# Residue replacements in a nanobody against an AlpA family protein

The starting design was a 114-residue nanobody modelled against a bacterial AlpA family phage regulatory protein.

Target sequence: MSELRLYRLADIIGDKKQGIKPIIPVGRSSWYRGVQDGRYPKPVMLTKATPAWRSDEIDALIEKVSQESAAQR

Starting binder sequence: DVQLQESGGGLVQAGGSLRLSCAASGSIDDLANIGWWRQAPGKEREFVARINSHGRPRLADSVKGRFTISIDSAENTLALQMNRLKPEDTAVYYCFALLRPFYWGQGTQVTVSS

Here is the predicted structure of the unmutated complex.
């Protein structure tokens, strides 16, 4: 298991201005829609206005989507 | 469209080493995640290793300490270094990439004899 980190939104979906490549290549609206729909992990709130996501939950999301892709082959 | 082509599979004795490569038709540095899954006969495909766009690797517990995943940006390839191979590592190894949509390679056979 990799060490647990907290990702901010820019770490997940990328930010061209900051030169941050996406881990999950979706837009901001799509990301939050997925969070609301339960398709993507809910954030941990560092403050009432500062969401962050656990890296282990992002890793689990990537594995889940990969498994679904493998099953559909 | 991204094309993925695996190479480096083969027959090796237990305890030996093998290095797999996956060549991508587009720039490998533009992929969000790239990695390896494997499938043994009669089993479901299982995760082996991946590396994300920030360079952070993740390996399955069954291969930790034995396998290493890396990207060679100059060669535009993904590599899987497999050391201390065991017969249970025998499988077809598939390269995959996460983008929109997912891409899979055709697979390369790895056979580990006891």
């Amino acid at each position: 298991m990799s060490e647990l980190r907290l990702y901010r939104l820019a770490d997940i979906i990328g930010d061209k201005k900051q030169g941050i490549k996406p881990i999950i290549p979706v837009g901001r609206s799509s990301w939050y829609r997925g969070v609301q729909d339960g398709r993507y992990p809910k954030p941990v709130m560092l403050t009432k206005a500062t969401p962050a996501w656990r890296s282990d939950e992002i890793d689990a999301l990537i594995e889940k989507v990969s498994q679904e892709s493998a099953a559909q082959r | 469209d991204v094309q993925l082509q695996e190479s480096g599979g083969g027959l090796v004795q237990a305890g030996g080493s093998l290095r797999l490569s996956c060549a991508a038709s587009g720039s490998i540095d533009d992929l969000a995640n790239i990695g390896w899954w494997r499938q043994a006969p009669g089993k479901e495909r299982e995760f082996v290793a991946r590396i994300n766009s920030h360079g952070r690797p993740r390996l399955a517990d069954s291969v930790k300490g034995r396998f290493t995943i890396s990207i060679d940006s100059a060669e535009n390839t993904l590599a899987l270094q497999m050391n201390r191979l065991k017969p249970e590592d025998t499988a077809v190894y598939y390269c995959f990439a996460l983008l929109r949509p997912f891409y899979w390679g055709q697979g390369t056979q790895v056979t580990v004899s006891s």

All structures were computed, as was every judgment of whether binding rose, fell or held; nothing was measured. Numbering runs sequentially along each chain and follows no antibody scheme.

The binder's first two recognition loops, CDR1 and CDR2, lay along a target loop spanning K21 to P25. CDR2 also presented R50 and R58 to the target's acidic D59 and E63, on a helix. Farther along, the target's V65 to A70 stretch was covered by the binder's F102, from CDR3, and by framework residues including W37 and W104.

Each design was compared with its parent sequence, the best design up to that point.

## R50K

The binder's R50, in CDR2, formed a salt bridge with the target's D59, hydrogen-bonded to its backbone and rested against target I62. With lysine there, predicted affinity fell far below that of the parent sequence, which was kept.

No reliable binding pose emerged. Since lysine preserves the charge, arginine's reach and branched hydrogen-bonding group probably mattered.

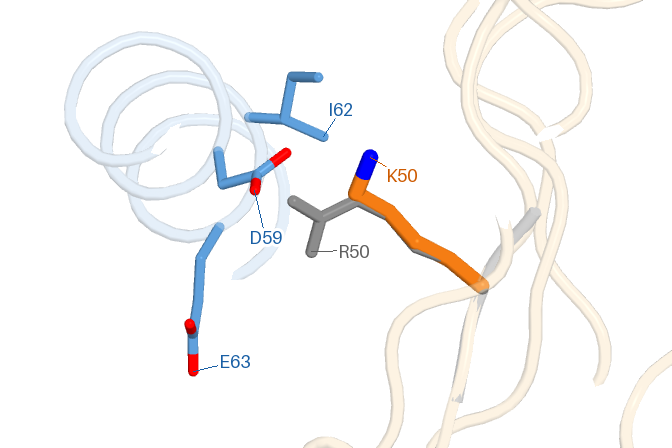
R50K laid onto the parent's pose, with the old side chain in gray, the new one in orange and target D59, I62 and E63 in blue. Here and below, any dashes link polar atoms that lie close in one sampled model; the description keeps to bonds found in a majority of the models.

## S53D

In CDR2, the binder's S53 lay against the target's K21 and hydrogen-bonded to the backbone of P22. Aspartate was a large setback for predicted binding and was dropped.

The complex could not be modelled with confidence. A larger, charged group may fit poorly so close to the target's backbone, even with a lysine nearby.

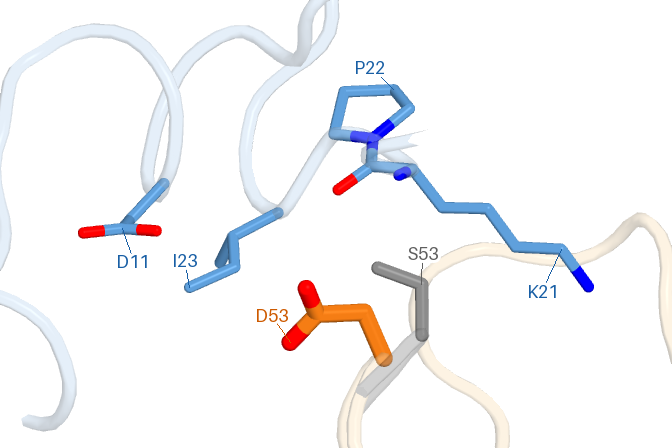
S53D beside target D11, K21, P22 and I23.

## S53N

Asparagine replaced the same serine, which touched the target's K21 and P22. Predicted binding went down, and serine stayed.

The pose was again uncertain. The loss was milder than with the similarly sized aspartate, suggesting that a neutral hydrogen-bond donor was easier to accommodate, though still too bulky.

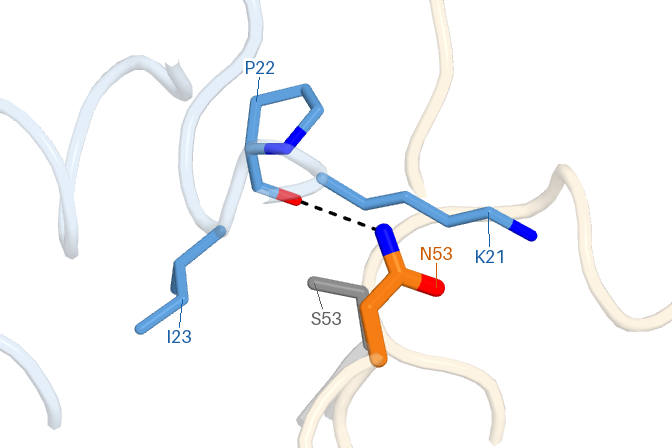
S53N beside target K21, P22 and I23.

## R50L

Leucine replaced the binder's R50, the partner of target D59 and I62. This design was predicted to underperform the parent sequence by a wide margin and was set aside.

It had no dependable pose. Leucine offers a nonpolar surface but neither a salt bridge nor a side-chain hydrogen bond, which likely left the acidic patch poorly matched.

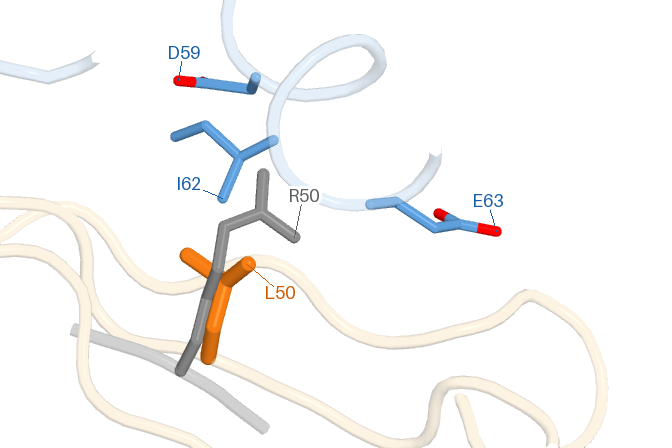
R50L with target D59, I62 and E63.

## S53M

The binder's S53, next to target K21 and P22, was changed to methionine. The replacement severely impaired modelled binding and was not kept.

No convincing placement was found. Although flexible, methionine is much longer than serine and lacks its hydroxyl, so both crowding and a lost hydrogen bond were plausible.

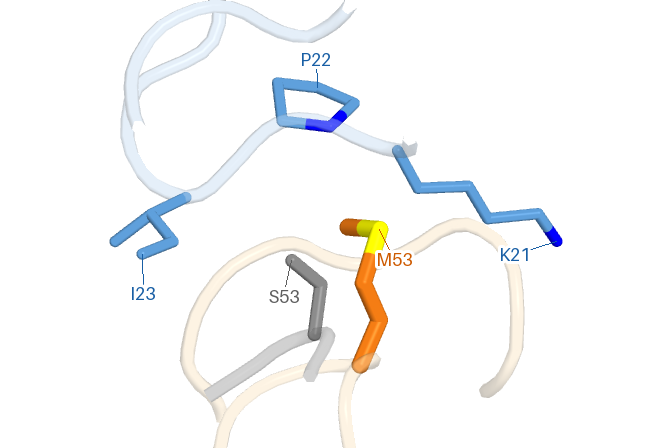
S53M with target K21, P22 and I23.

## P101S

The binder's P101, in CDR3, made no lasting contact with the target. Carrying serine there, the binder formed a stronger predicted interaction than the parent sequence, and P101S was carried forward.

S101 made no lasting contact either. Elsewhere, binder R56 lost its hydrogen bond to target S55, and binder L98 lost contact with target I62. These changes did not explain the gain, though removing proline's backbone constraint may have let CDR3 settle more favorably.

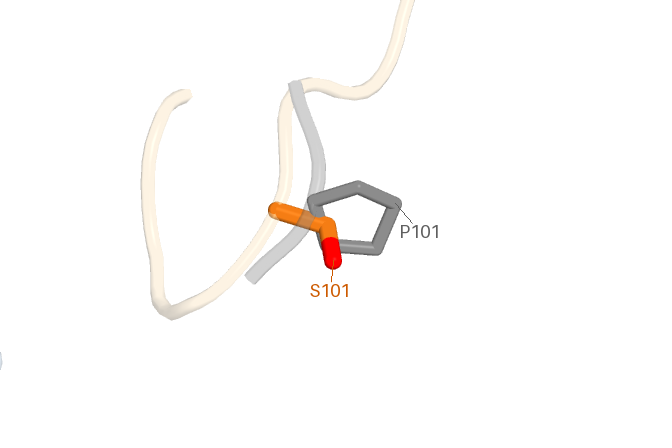
P101S, with no target residue close enough to draw.

## L99K

Lysine replaced the binder's L99, a CDR3 residue that only grazed the target's P25. Predicted affinity improved, making L99K/P101S the parent sequence.

K99 also just brushed P25, so no new contact accounted for the result. Lysine may simply have suited a partly exposed position better than the hydrophobic leucine.

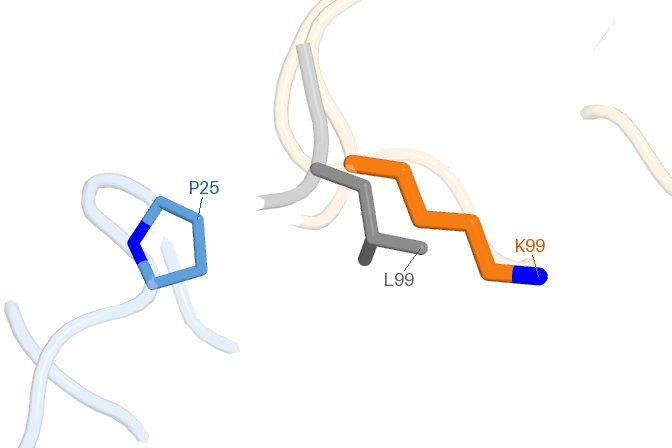
L99K near target P25.

## Y103F

The binder's Y103, in CDR3, had no consistent target contact. Phenylalanine was a neutral change for predicted binding, and the parent sequence stood.

F103 likewise stayed off the target. The replacement removed only a hydroxyl, which apparently contributed little here.

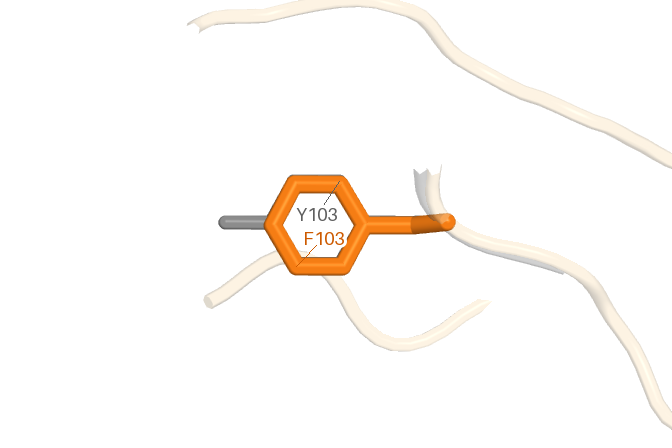
Y103F, with no target residue near enough to show.

## I28V

Valine, shorter by one carbon, replaced the binder's I28, a CDR1 residue without a regular partner on the target. Computed binding stayed about the same, so isoleucine was retained.

V28 gained no partner. A conservative exchange outside the contact surface probably disturbed little.

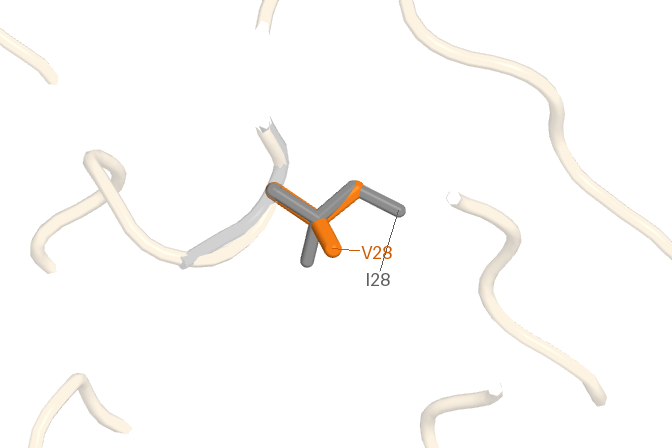
I28V, with no target residue within drawing range.

## N33S

The binder's N33, in CDR1, hydrogen-bonded to the backbone of target I23 and leaned on target I62, linking the loop and the helix. With serine there, the design fell far short of the parent sequence in predicted binding and was discarded.

S33 made no steady contact, and the binder's N52 lost the contact it had with target I23 in the parent. Serine was probably too short to span the gap.

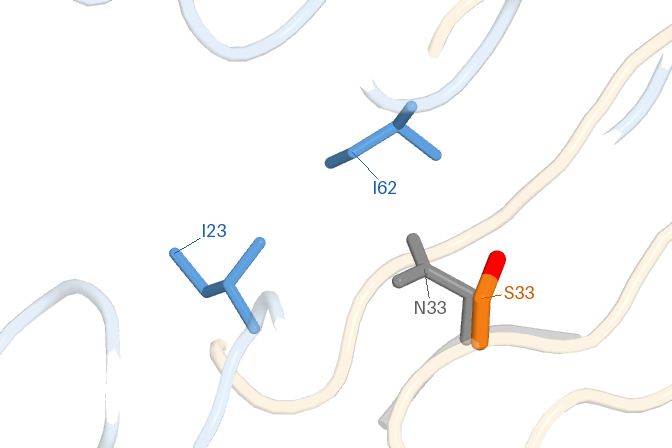
N33S with target I23 and I62.

## S53E

Glutamate took the place of the binder's S53, which contacted target K21 and the P22 backbone. It sharply weakened predicted binding and was not adopted.

The pose could not be established. Giving the acid a longer arm than aspartate brought no rescue, consistent with a site that had little spare room.

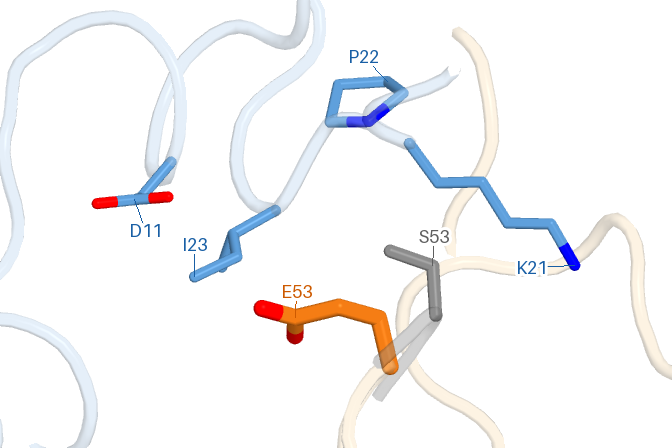
S53E beside target D11, K21, P22 and I23.

## R50D

In the current parent, the binder's R50 formed salt bridges with target D59 and E63, bonded to the D59 backbone and touched I62. With aspartate there, the modelled interaction was far weaker, and arginine remained.

D50 only skimmed target I62, and binder N33 and N52 lost their hold on target I23. New hydrogen bonds, from binder S53 to the target's K21 backbone and from binder R58 to its D59 backbone, did not compensate. The likely cause was an acid facing other acids, turning attraction into repulsion.

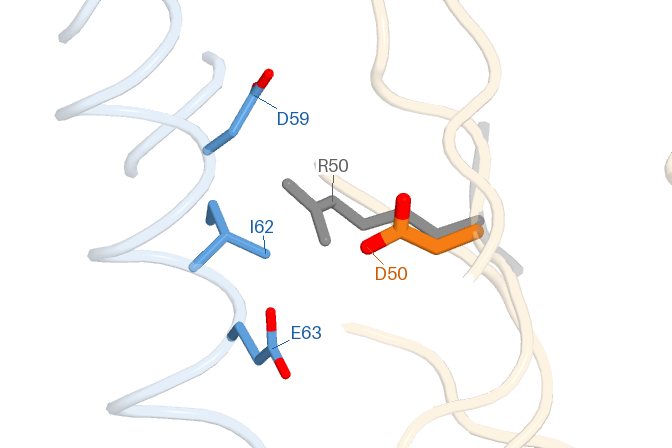
R50D with target D59, I62 and E63.

## N33Q

Glutamine replaced the binder's N33, which bonded to the target's I23 backbone and rested on I62. Predicted affinity rose, and N33Q/L99K/P101S became the parent sequence.

Q33 kept the same contacts, so these alone did not explain the gain. It carries the same amide on a longer arm, which may have met the backbone at a better angle. That reading also fitted the loss with the shorter serine.

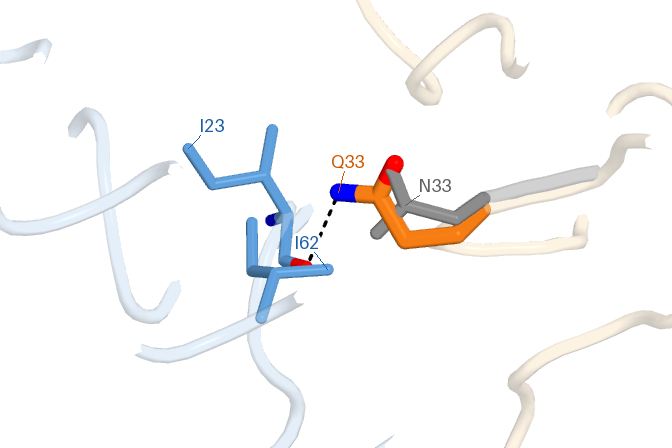
N33Q with target I23 and I62.

## S53L

Leucine was placed at binder position 53, where serine touched target K21 and bonded to the P22 backbone. This was a major setback for computed binding, and the parent sequence was unchanged.

No trustworthy pose resulted. Acidic, neutral polar and hydrophobic replacements had all lost ground here, and all were larger than serine, pointing to a need for its small size, its hydroxyl or both.

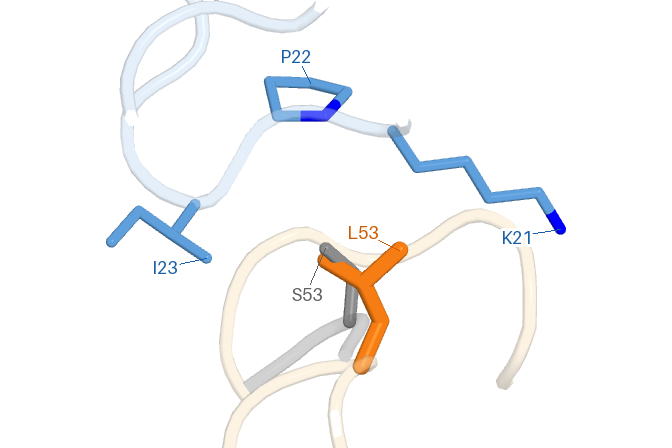
S53L beside target K21, P22 and I23.

## N52H

The binder's N52, in CDR2, nestled against the target's I23. With histidine in its place, predicted binding dropped steeply, so asparagine was kept.

The pose was too uncertain to assign new contacts. The bulkier ring may have pushed CDR2 away from the target loop.

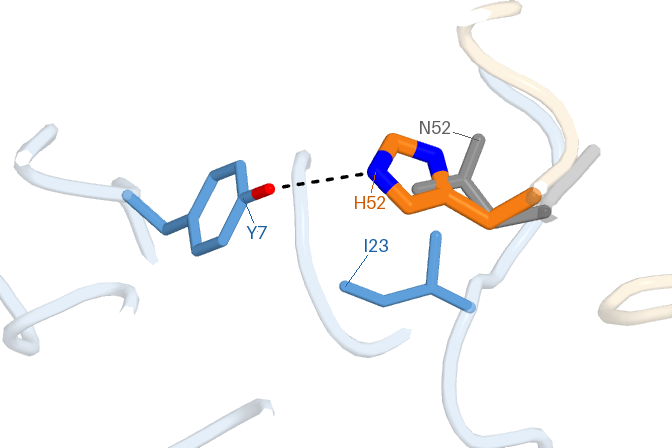
N52H near target Y7 and I23.

## D30P

Proline replaced the binder's D30, a CDR1 residue in light contact with target K21. The design was predicted to underperform the parent sequence and was not carried forward.

P30 had no persistent target contact. Proline may have distorted the backbone beside binder D29, which hydrogen-bonded to K21, or the lost negative charge may have reduced attraction to that lysine.

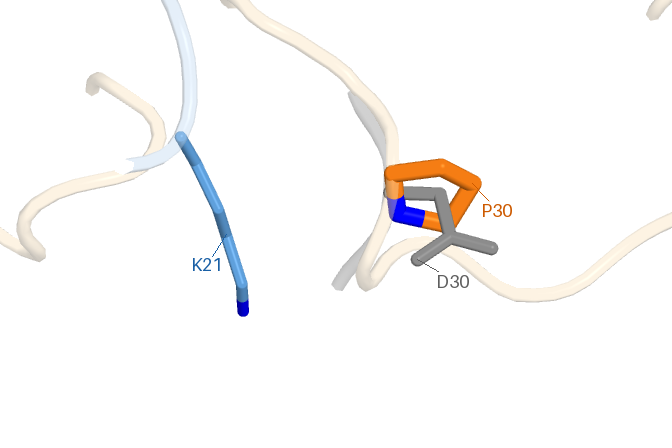
D30P near target K21.

## The resulting design: N33Q/L99K/P101S

The best design overall carried N33Q/L99K/P101S. Its predicted binding was far better than that of the starting design, and its interface was modelled with confidence.

Final binder sequence: DVQLQESGGGLVQAGGSLRLSCAASGSIDDLAQIGWWRQAPGKEREFVARINSHGRPRLADSVKGRFTISIDSAENTLALQMNRLKPEDTAVYYCFALKRSFYWGQGTQVTVSS

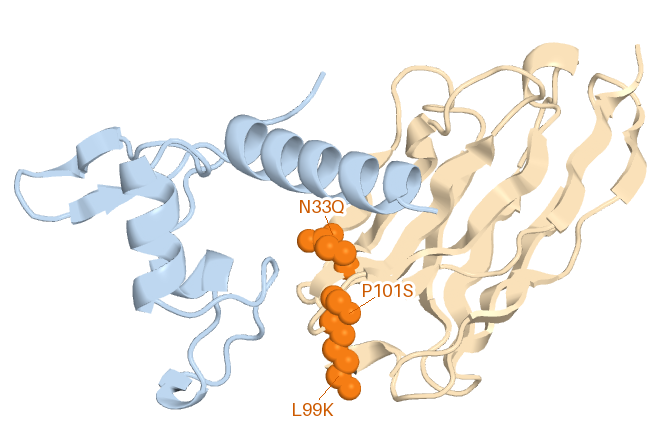
The whole N33Q/L99K/P101S complex, with the target in pale blue, the binder in pale orange and the changed side chains as orange spheres.

## What this target wants from a binder

At the target's acidic D59 and E63, the predictions favored arginine at binder position 50, where even lysine was a poor substitute. Binder R58 formed salt bridges with the same patch. The binder's aromatic W37, F102 and W104 covered the helical surface beyond, although neither they nor R58 were varied.

Along the target's K21 to P25 loop, the predictions favored closely fitting polar side chains on the binder: serine at 53, asparagine over histidine at 52, and an amide at 33, preferably glutamine. Positions 33 and 53 bonded to the target's backbone, so side-chain length probably mattered as much as polarity.

At the margins, the predictions preferred binder K99 and S101 despite little or no direct contact, and were indifferent to conservative replacements at 28 and 103. They argued against proline at 30, shortening 33, enlarging 52 or 53, and giving up the arginine at 50.